Engineer: The target is a bacterial DUF192 domain-containing protein.

Target sequence: MHTSILKKGDQILVTKVRIAKTFFERFSGLMGQKQITIEDVLVFPKCNSVHTFFMRISIDVIFVSAQGVVTQVFSNLNPWRLLLPQKKAAHCIEMPSDEASKMGISIGDSLSCEGVF

Starting binder sequence: DKKEELMKLIVEEFRDLFKDEEVDEIIIDGSPSEKERLKAMKKLLEKYAKKNGISSEKVDKLMKYIDELMDLL

Computed backbone of the complex, before any changes:
Amino acid sequence: MHTSILKKGDQILVTKVRIAKTFFERFSGLMGQKQITIEDVLVFPKCNSVHTFFMRISIDVIFVSAQGVVTQVFSNLNPWRLLLPQKKAAHCIEMPSDEASKMGISIGDSLSCEGVF
Amino acid sequence: DKKEELMKLIVEEFRDLFKDEEVDEIIIDGSPSEKERLKAMKKLLEKYAKKNGISSEKVDKLMKYIDELMDLL
């Protein structure tokens, strides 16, 4: 399993964030989970589209530019949705519902994920 | 397994069918049951195909995968 550190400026948000690398990891994401925690936060490199088909719970989805600037935040994205390609997005992050708000993540914020963006 | 493979095929074909649409989001509305959500997906595909004149072969293939998955649930 590949992991990294997710930050907002100098603030550490997730000390051990998971990176979805394989095709299966990227396809499945958080499918089948009945509950997730901050330990389940998942970064998708080079991803501008998200689906929640077959998911059991809602999640927060954050899109960032190639430079890590937040371009969109989808709070409490329900199951059985497809977010079509987001024009300015280069990477995306999946989190537990309401976690983006708790972390203070807003459009325009600068995020970093060591080795990814 | 066959169930996971069908889930993958459905998602991939659905995503490909709508990849060039001008909307930000596609919603499959319905009850929480997976079977009812798959039925709602079929209904959406039927309306989409009729409205846009999409090739019936592409839509028929996707409908077949959905039917196969529902038979496994």

All structures here, and every gain, loss or lack of change, are computed rather than measured.

What does F18Q/I28V/L38R do to the binder?

Analyst: It is predicted to weaken binding greatly, and no reliable binding geometry emerges. In the starting binder, L38 on helix 2 rests against target F54 and W80, strand residue I28 meets target F53 and pairs with the W80 backbone, and F18 only grazes target L84. A charged arginine among aromatic rings is a plausible cause, but the three effects cannot be separated. The starting sequence remains the working design.

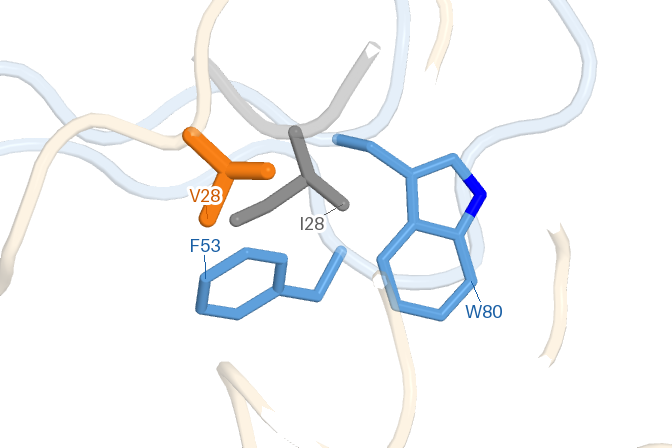
Binder I28V is shown with the old side chain gray, the new one orange, and target F53 and W80 blue. In every panel, a dashed line is a polar contact in that particular model; the discussion ignores those that don't recur across predictions.

Engineer: What about V11L, in helix 1?

Analyst: Predicted affinity falls sharply, so valine stays. It nestles among target F27, H51, F53 and F54, whereas the leucine variant cannot be placed with confidence. Both residues are hydrophobic, which suggests that leucine's extra carbon or different branching fits poorly between these rings.

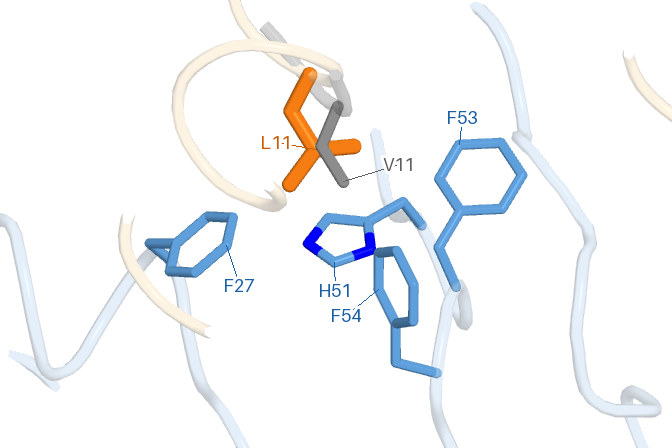
Binder V11L is overlaid on the earlier pose, among target F27, H51, F53 and F54.

Engineer: How does I27K, on the strand, fare?

Analyst: It is predicted to strengthen binding and joins the working design. Lysine lies against target R81 as isoleucine did, and binder D29 gains a salt bridge to that arginine. Lysine's long hydrocarbon stem may preserve the packing while its charge points away, so the benefit could come indirectly through D29.

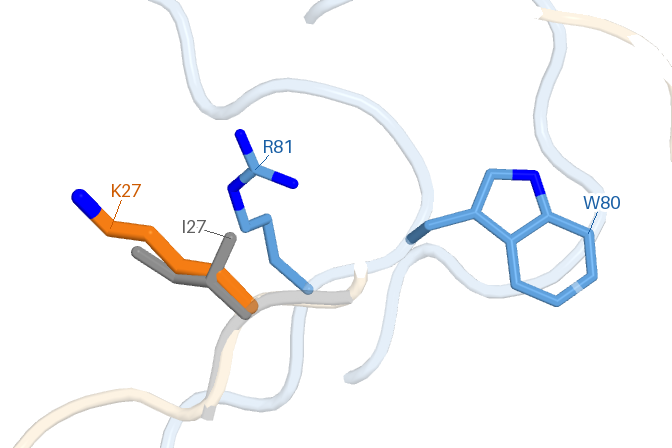
Binder I27K is shown beside target W80 and R81.

Engineer: And M7V?

Analyst: It comes out far behind in the prediction and is dropped. M7 reaches from helix 1 to target F54, and with valine there is no dependable model of the complex. The short, branched side chain may fail to span that gap, and it also suits a helix less well.

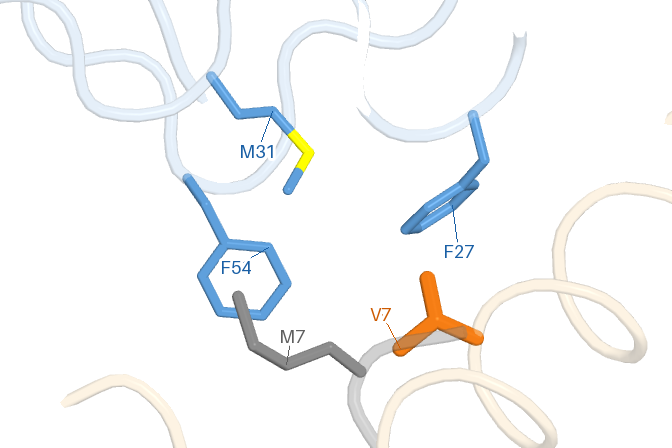
Binder M7V is shown with target F27, M31 and F54.

Engineer: What happens with F14N?

Analyst: It is predicted to destabilize the complex severely, leaving the binder's placement uncertain. F14, on helix 1, sits against target F53 and L82. A small polar amide probably cannot cover that hydrophobic surface as the ring does, so phenylalanine is kept.

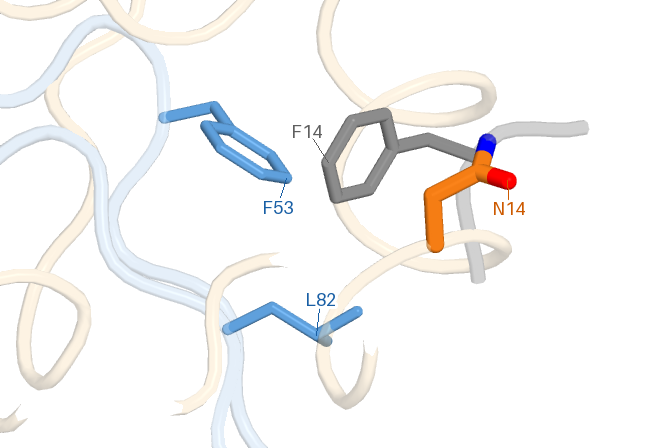
Binder F14N is overlaid on the earlier pose, beside target F53 and L82.

Engineer: What does K8V/E34M do?

Analyst: Predicted affinity is about unchanged, and neither substitution is kept. V8 on helix 1 retains lysine's contacts with target F23 and F27. On helix 2, M34 settles against target F54 and W80, which glutamate only brushed. Binder M7 gains target F27, but binder L38 loses target F54, so the packing may simply be redistributed.

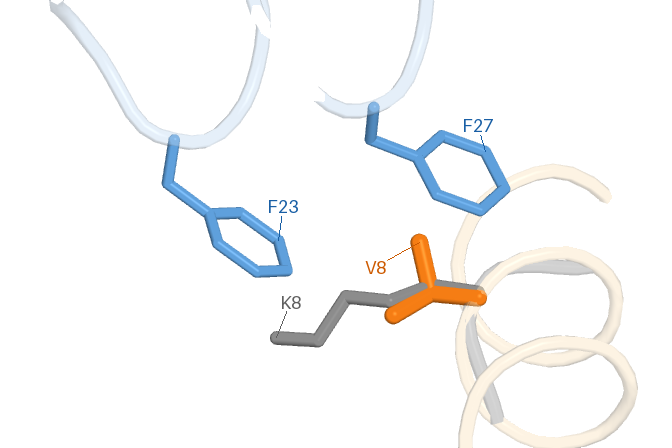
Binder K8V is shown with target F23 and F27.

Engineer: How about E25L/I26F, both on the strand?

Analyst: The pair is computed to be highly unfavorable, with no trustworthy bound arrangement, and is set aside. Binder E25 forms a salt bridge with target R81 and touches L83, while binder I26 hydrogen-bonds to the backbone of target L82 and leans on L84. Leucine cannot make the salt bridge, and phenylalanine might crowd the paired strands, but neither effect is isolated.

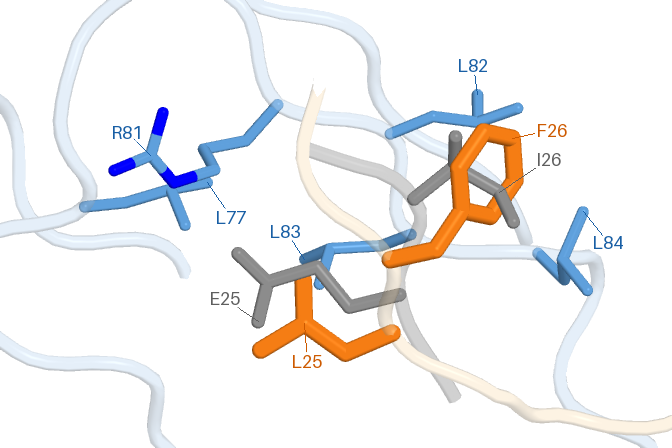
Binder E25L/I26F is shown with target L77, R81, L82, L83 and L84.

Engineer: And I26L alone?

Analyst: It is predicted to weaken binding, so isoleucine stays. The backbone hydrogen bond to target L82 survives, but the side chain shifts its packing from target L84 to L82. Isoleucine branches near the backbone, which favors strands and may aim it better at L84.

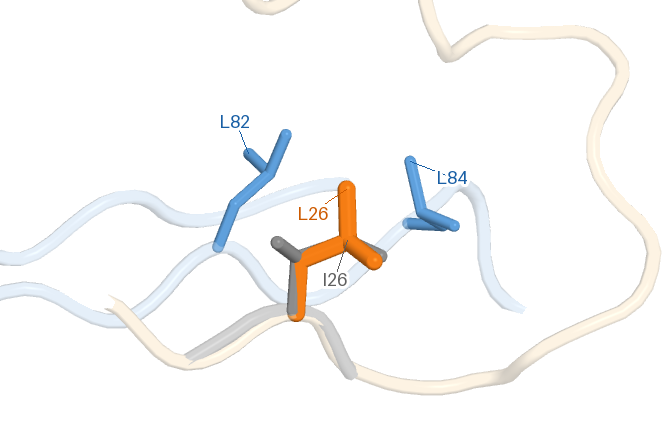
Binder I26L is shown with target L82 and L84.

Engineer: What comes of L38I?

Analyst: Predicted affinity drops steeply, and leucine is retained. It contacts target F54 and W80, while the variant has no well-defined position on the target. The two residues match in size and are similarly hydrophobic, so the likely issue is shape, or isoleucine's poorer fit in a helix.

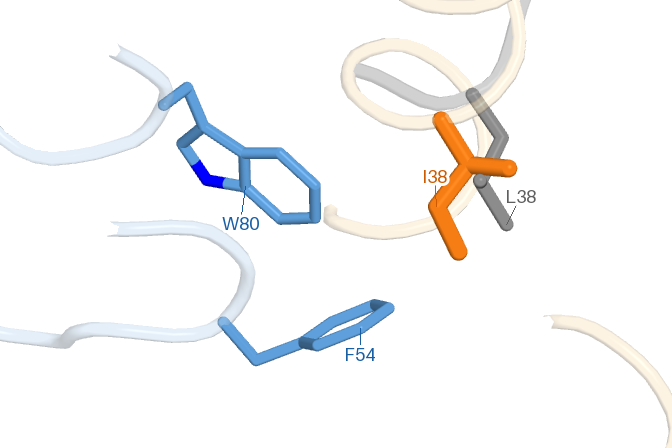
Binder L38I is shown with target F54 and W80.

Engineer: What about V11A/L38Y?

Analyst: It comes out far behind in the prediction, without a credible bound structure, and is discarded. Alanine may underfill valine's niche among target F27, H51, F53 and F54, and tyrosine may be too bulky for leucine's place against target F54 and W80. Either or both could be responsible.

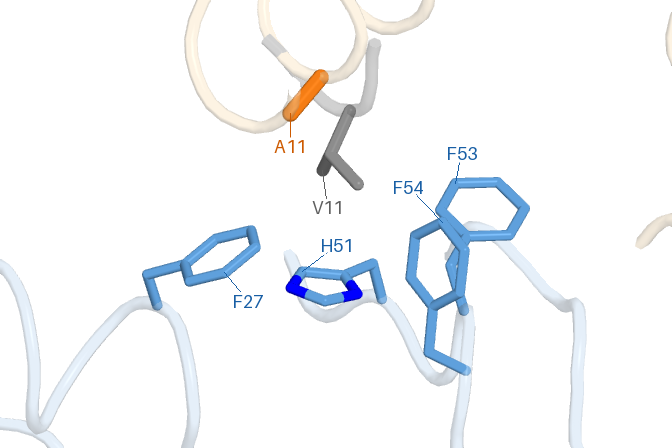
Binder V11A is overlaid on the earlier pose, among target F27, H51, F53 and F54.

Engineer: How does K8D compare?

Analyst: It is computed to be unfavorable and is not adopted. Position 8 keeps target F27 but loses F23. Binder E4 and M7 gain contacts with target F27, and M7 with target M31, while binder V11, F14 and R15 lose target F27, F53 and L82, respectively. Lysine and valine both offer hydrocarbon to the target's rings; short, charged aspartate offers little, which may shift helix 1.

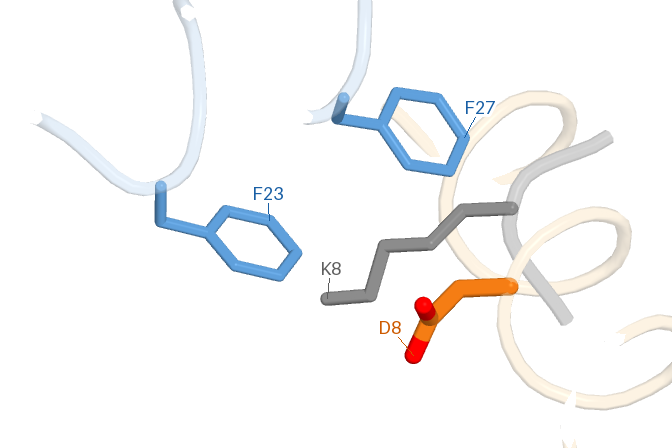
Binder K8D is shown with target F23 and F27.

Engineer: And V11A/K19I/R37M?

Analyst: It is predicted to destabilize the complex greatly, and the working design stands. The new contacts cannot be read reliably. Beforehand, binder V11 fills its aromatic niche, loop residue K19 skims target L84 and P85, and R37 on helix 2 lies on target W80, near the like charge of R81. Any relief of that repulsion does not rescue the variant. V11A is again a suspect, though it is not tested alone.

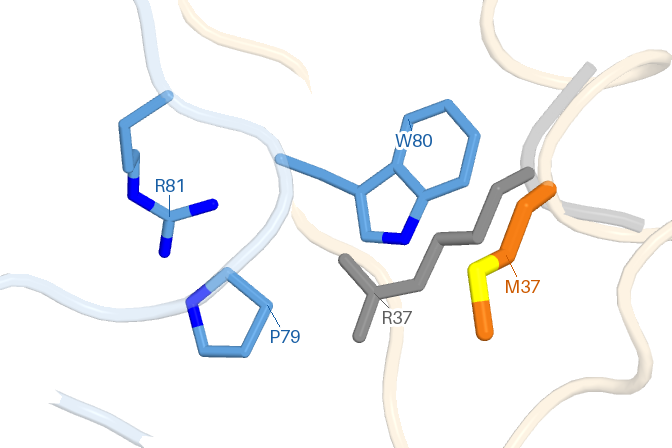
Binder R37M is overlaid on the earlier pose, near target P79, W80 and R81.

Engineer: What does F14E/L38S give?

Analyst: Predicted affinity falls a long way, with no convincing placement, so both are rejected. Binder F14 covers target F53 and L82, and binder L38 covers target F54 and W80. A carboxylate and a small hydroxyl are presumably poor partners for these nonpolar patches, though their shares of the loss are unknown.

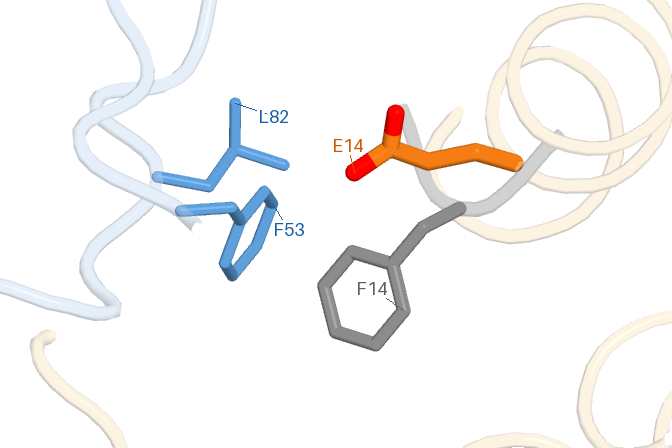
Binder F14E is overlaid on the earlier pose, beside target F53 and L82.

Engineer: What about E4D, early in helix 1?

Analyst: It is computed to be roughly neutral, and glutamate stays. E4 only grazes target F24, and the shorter aspartate makes no consistent contact, so there seems to be little to lose.

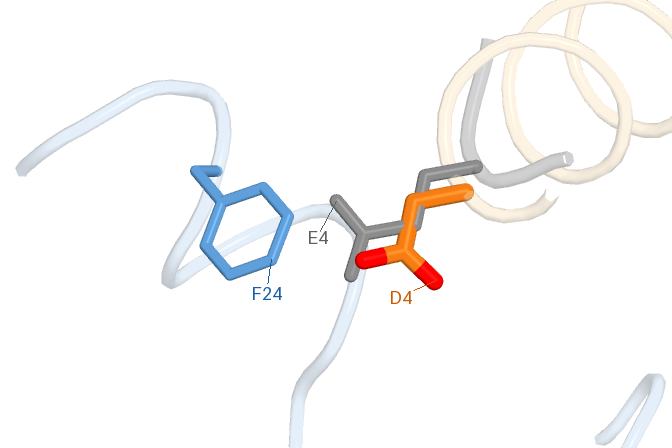
Binder E4D is shown near target F24.

Engineer: And E4M/E12I, on that same helix?

Analyst: The pair is predicted to stabilize the complex and enters the working design. M4 packs against target F24 and I12 against target F23, rings the glutamates hardly touched. Binder R15 also gains a hydrogen bond to the backbone of target S49. Extending the helix's hydrophobic face probably helps, although neither substitution can be credited alone.

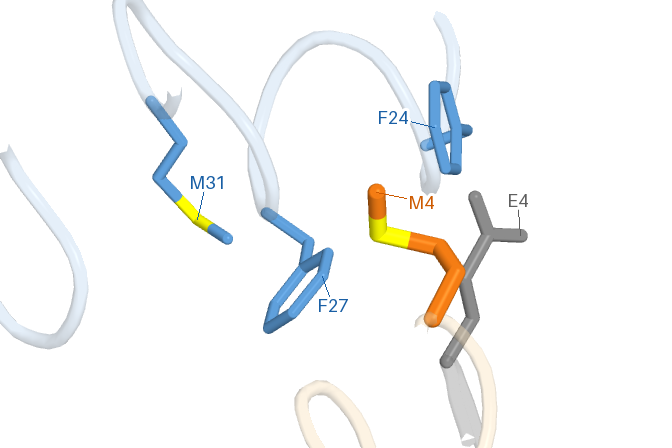
Binder E4M is shown with target F24, F27 and M31.

Engineer: How does R15L fare?

Analyst: It is predicted to weaken binding, so arginine remains on helix 1. Leucine keeps target L82 and adds H51, but gives up the hydrogen bonds to target S49. Elsewhere, binder I28 gains target F53, binder K8 loses target F23, and the salt bridge from binder D29 to target R81 disappears. The added packing apparently does not make up for these losses.

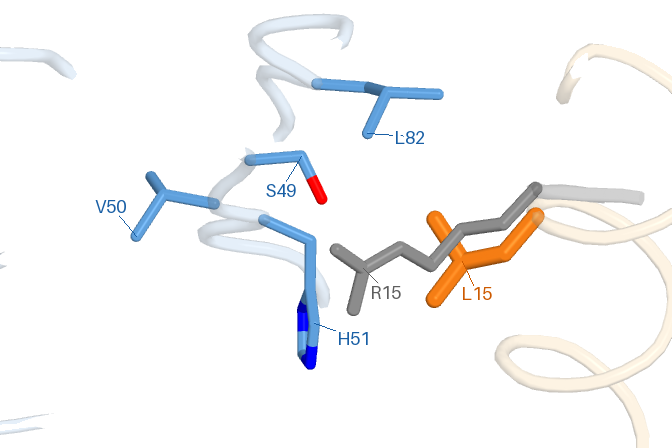
Binder R15L is shown with target S49, V50, H51 and L82.

Engineer: What happens with K8M/E25I/D29E?

Analyst: Predicted affinity rises, and all three are carried forward. M8 keeps contact with target F23 and F27. On the strand, I25 trades the salt bridge to target R81 for packing against it and still touches L83. E29 preserves the loop's own bridge to R81, and binder I26 gains contact with target L84. More nonpolar packing with one charge pair retained may explain the gain, but the individual contributions are unresolved.

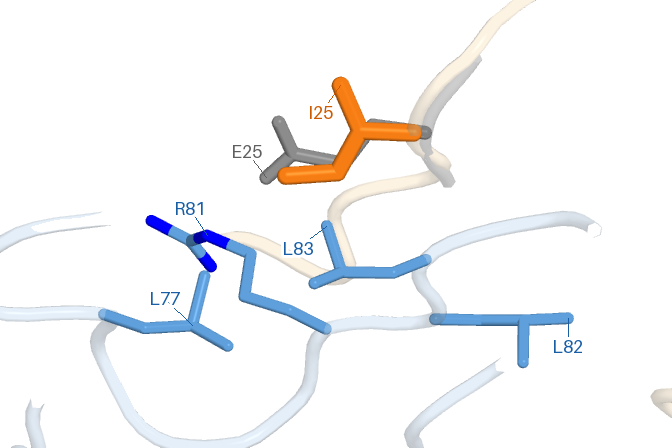
Binder E25I is shown with target L77, R81, L82 and L83.

Engineer: Which design is best overall?

Analyst: The one carrying E4M/K8M/E12I/E25I/I27K/D29E, which comes out far ahead of the start in the prediction and has a confidently modelled interface.

Its sequence is: DKKMELMMLIVIEFRDLFKDEEVDIIKIEGSPSEKERLKAMKKLLEKYAKKNGISSEKVDKLMKYIDELMDLL

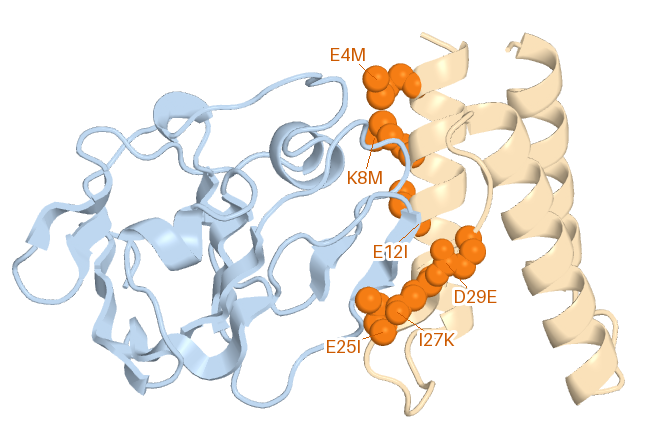
The whole complex is shown with the target pale blue, the binder pale orange, and side chains that differ from the start as orange spheres.

Engineer: So what does this target want from a binder?

Analyst: The predictions favor closely fitted hydrophobic side chains around target F53, F54 and W80: a long methionine at binder position 7, a compact valine at 11, an aromatic ring at 14 and leucine at 38. They also favor nonpolar residues at binder positions 4, 8 and 12, facing target F23, F24 and F27, though that evidence comes from combined substitutions.

Along the binder's strand, they favor backbone pairing with the target's W80 to L84 stretch, isoleucine at 26, lysine at 27 and, in combination, isoleucine at 25. The preferred polar anchors are binder R15 for target S49 and an acidic residue at binder position 29 for target R81.

They argue against aspartate at binder position 8, a polar side chain at 14, and trading the hydrogen bonds at 15 for packing. Even conservative changes of shape, such as V11L and L38I, carry a large predicted cost.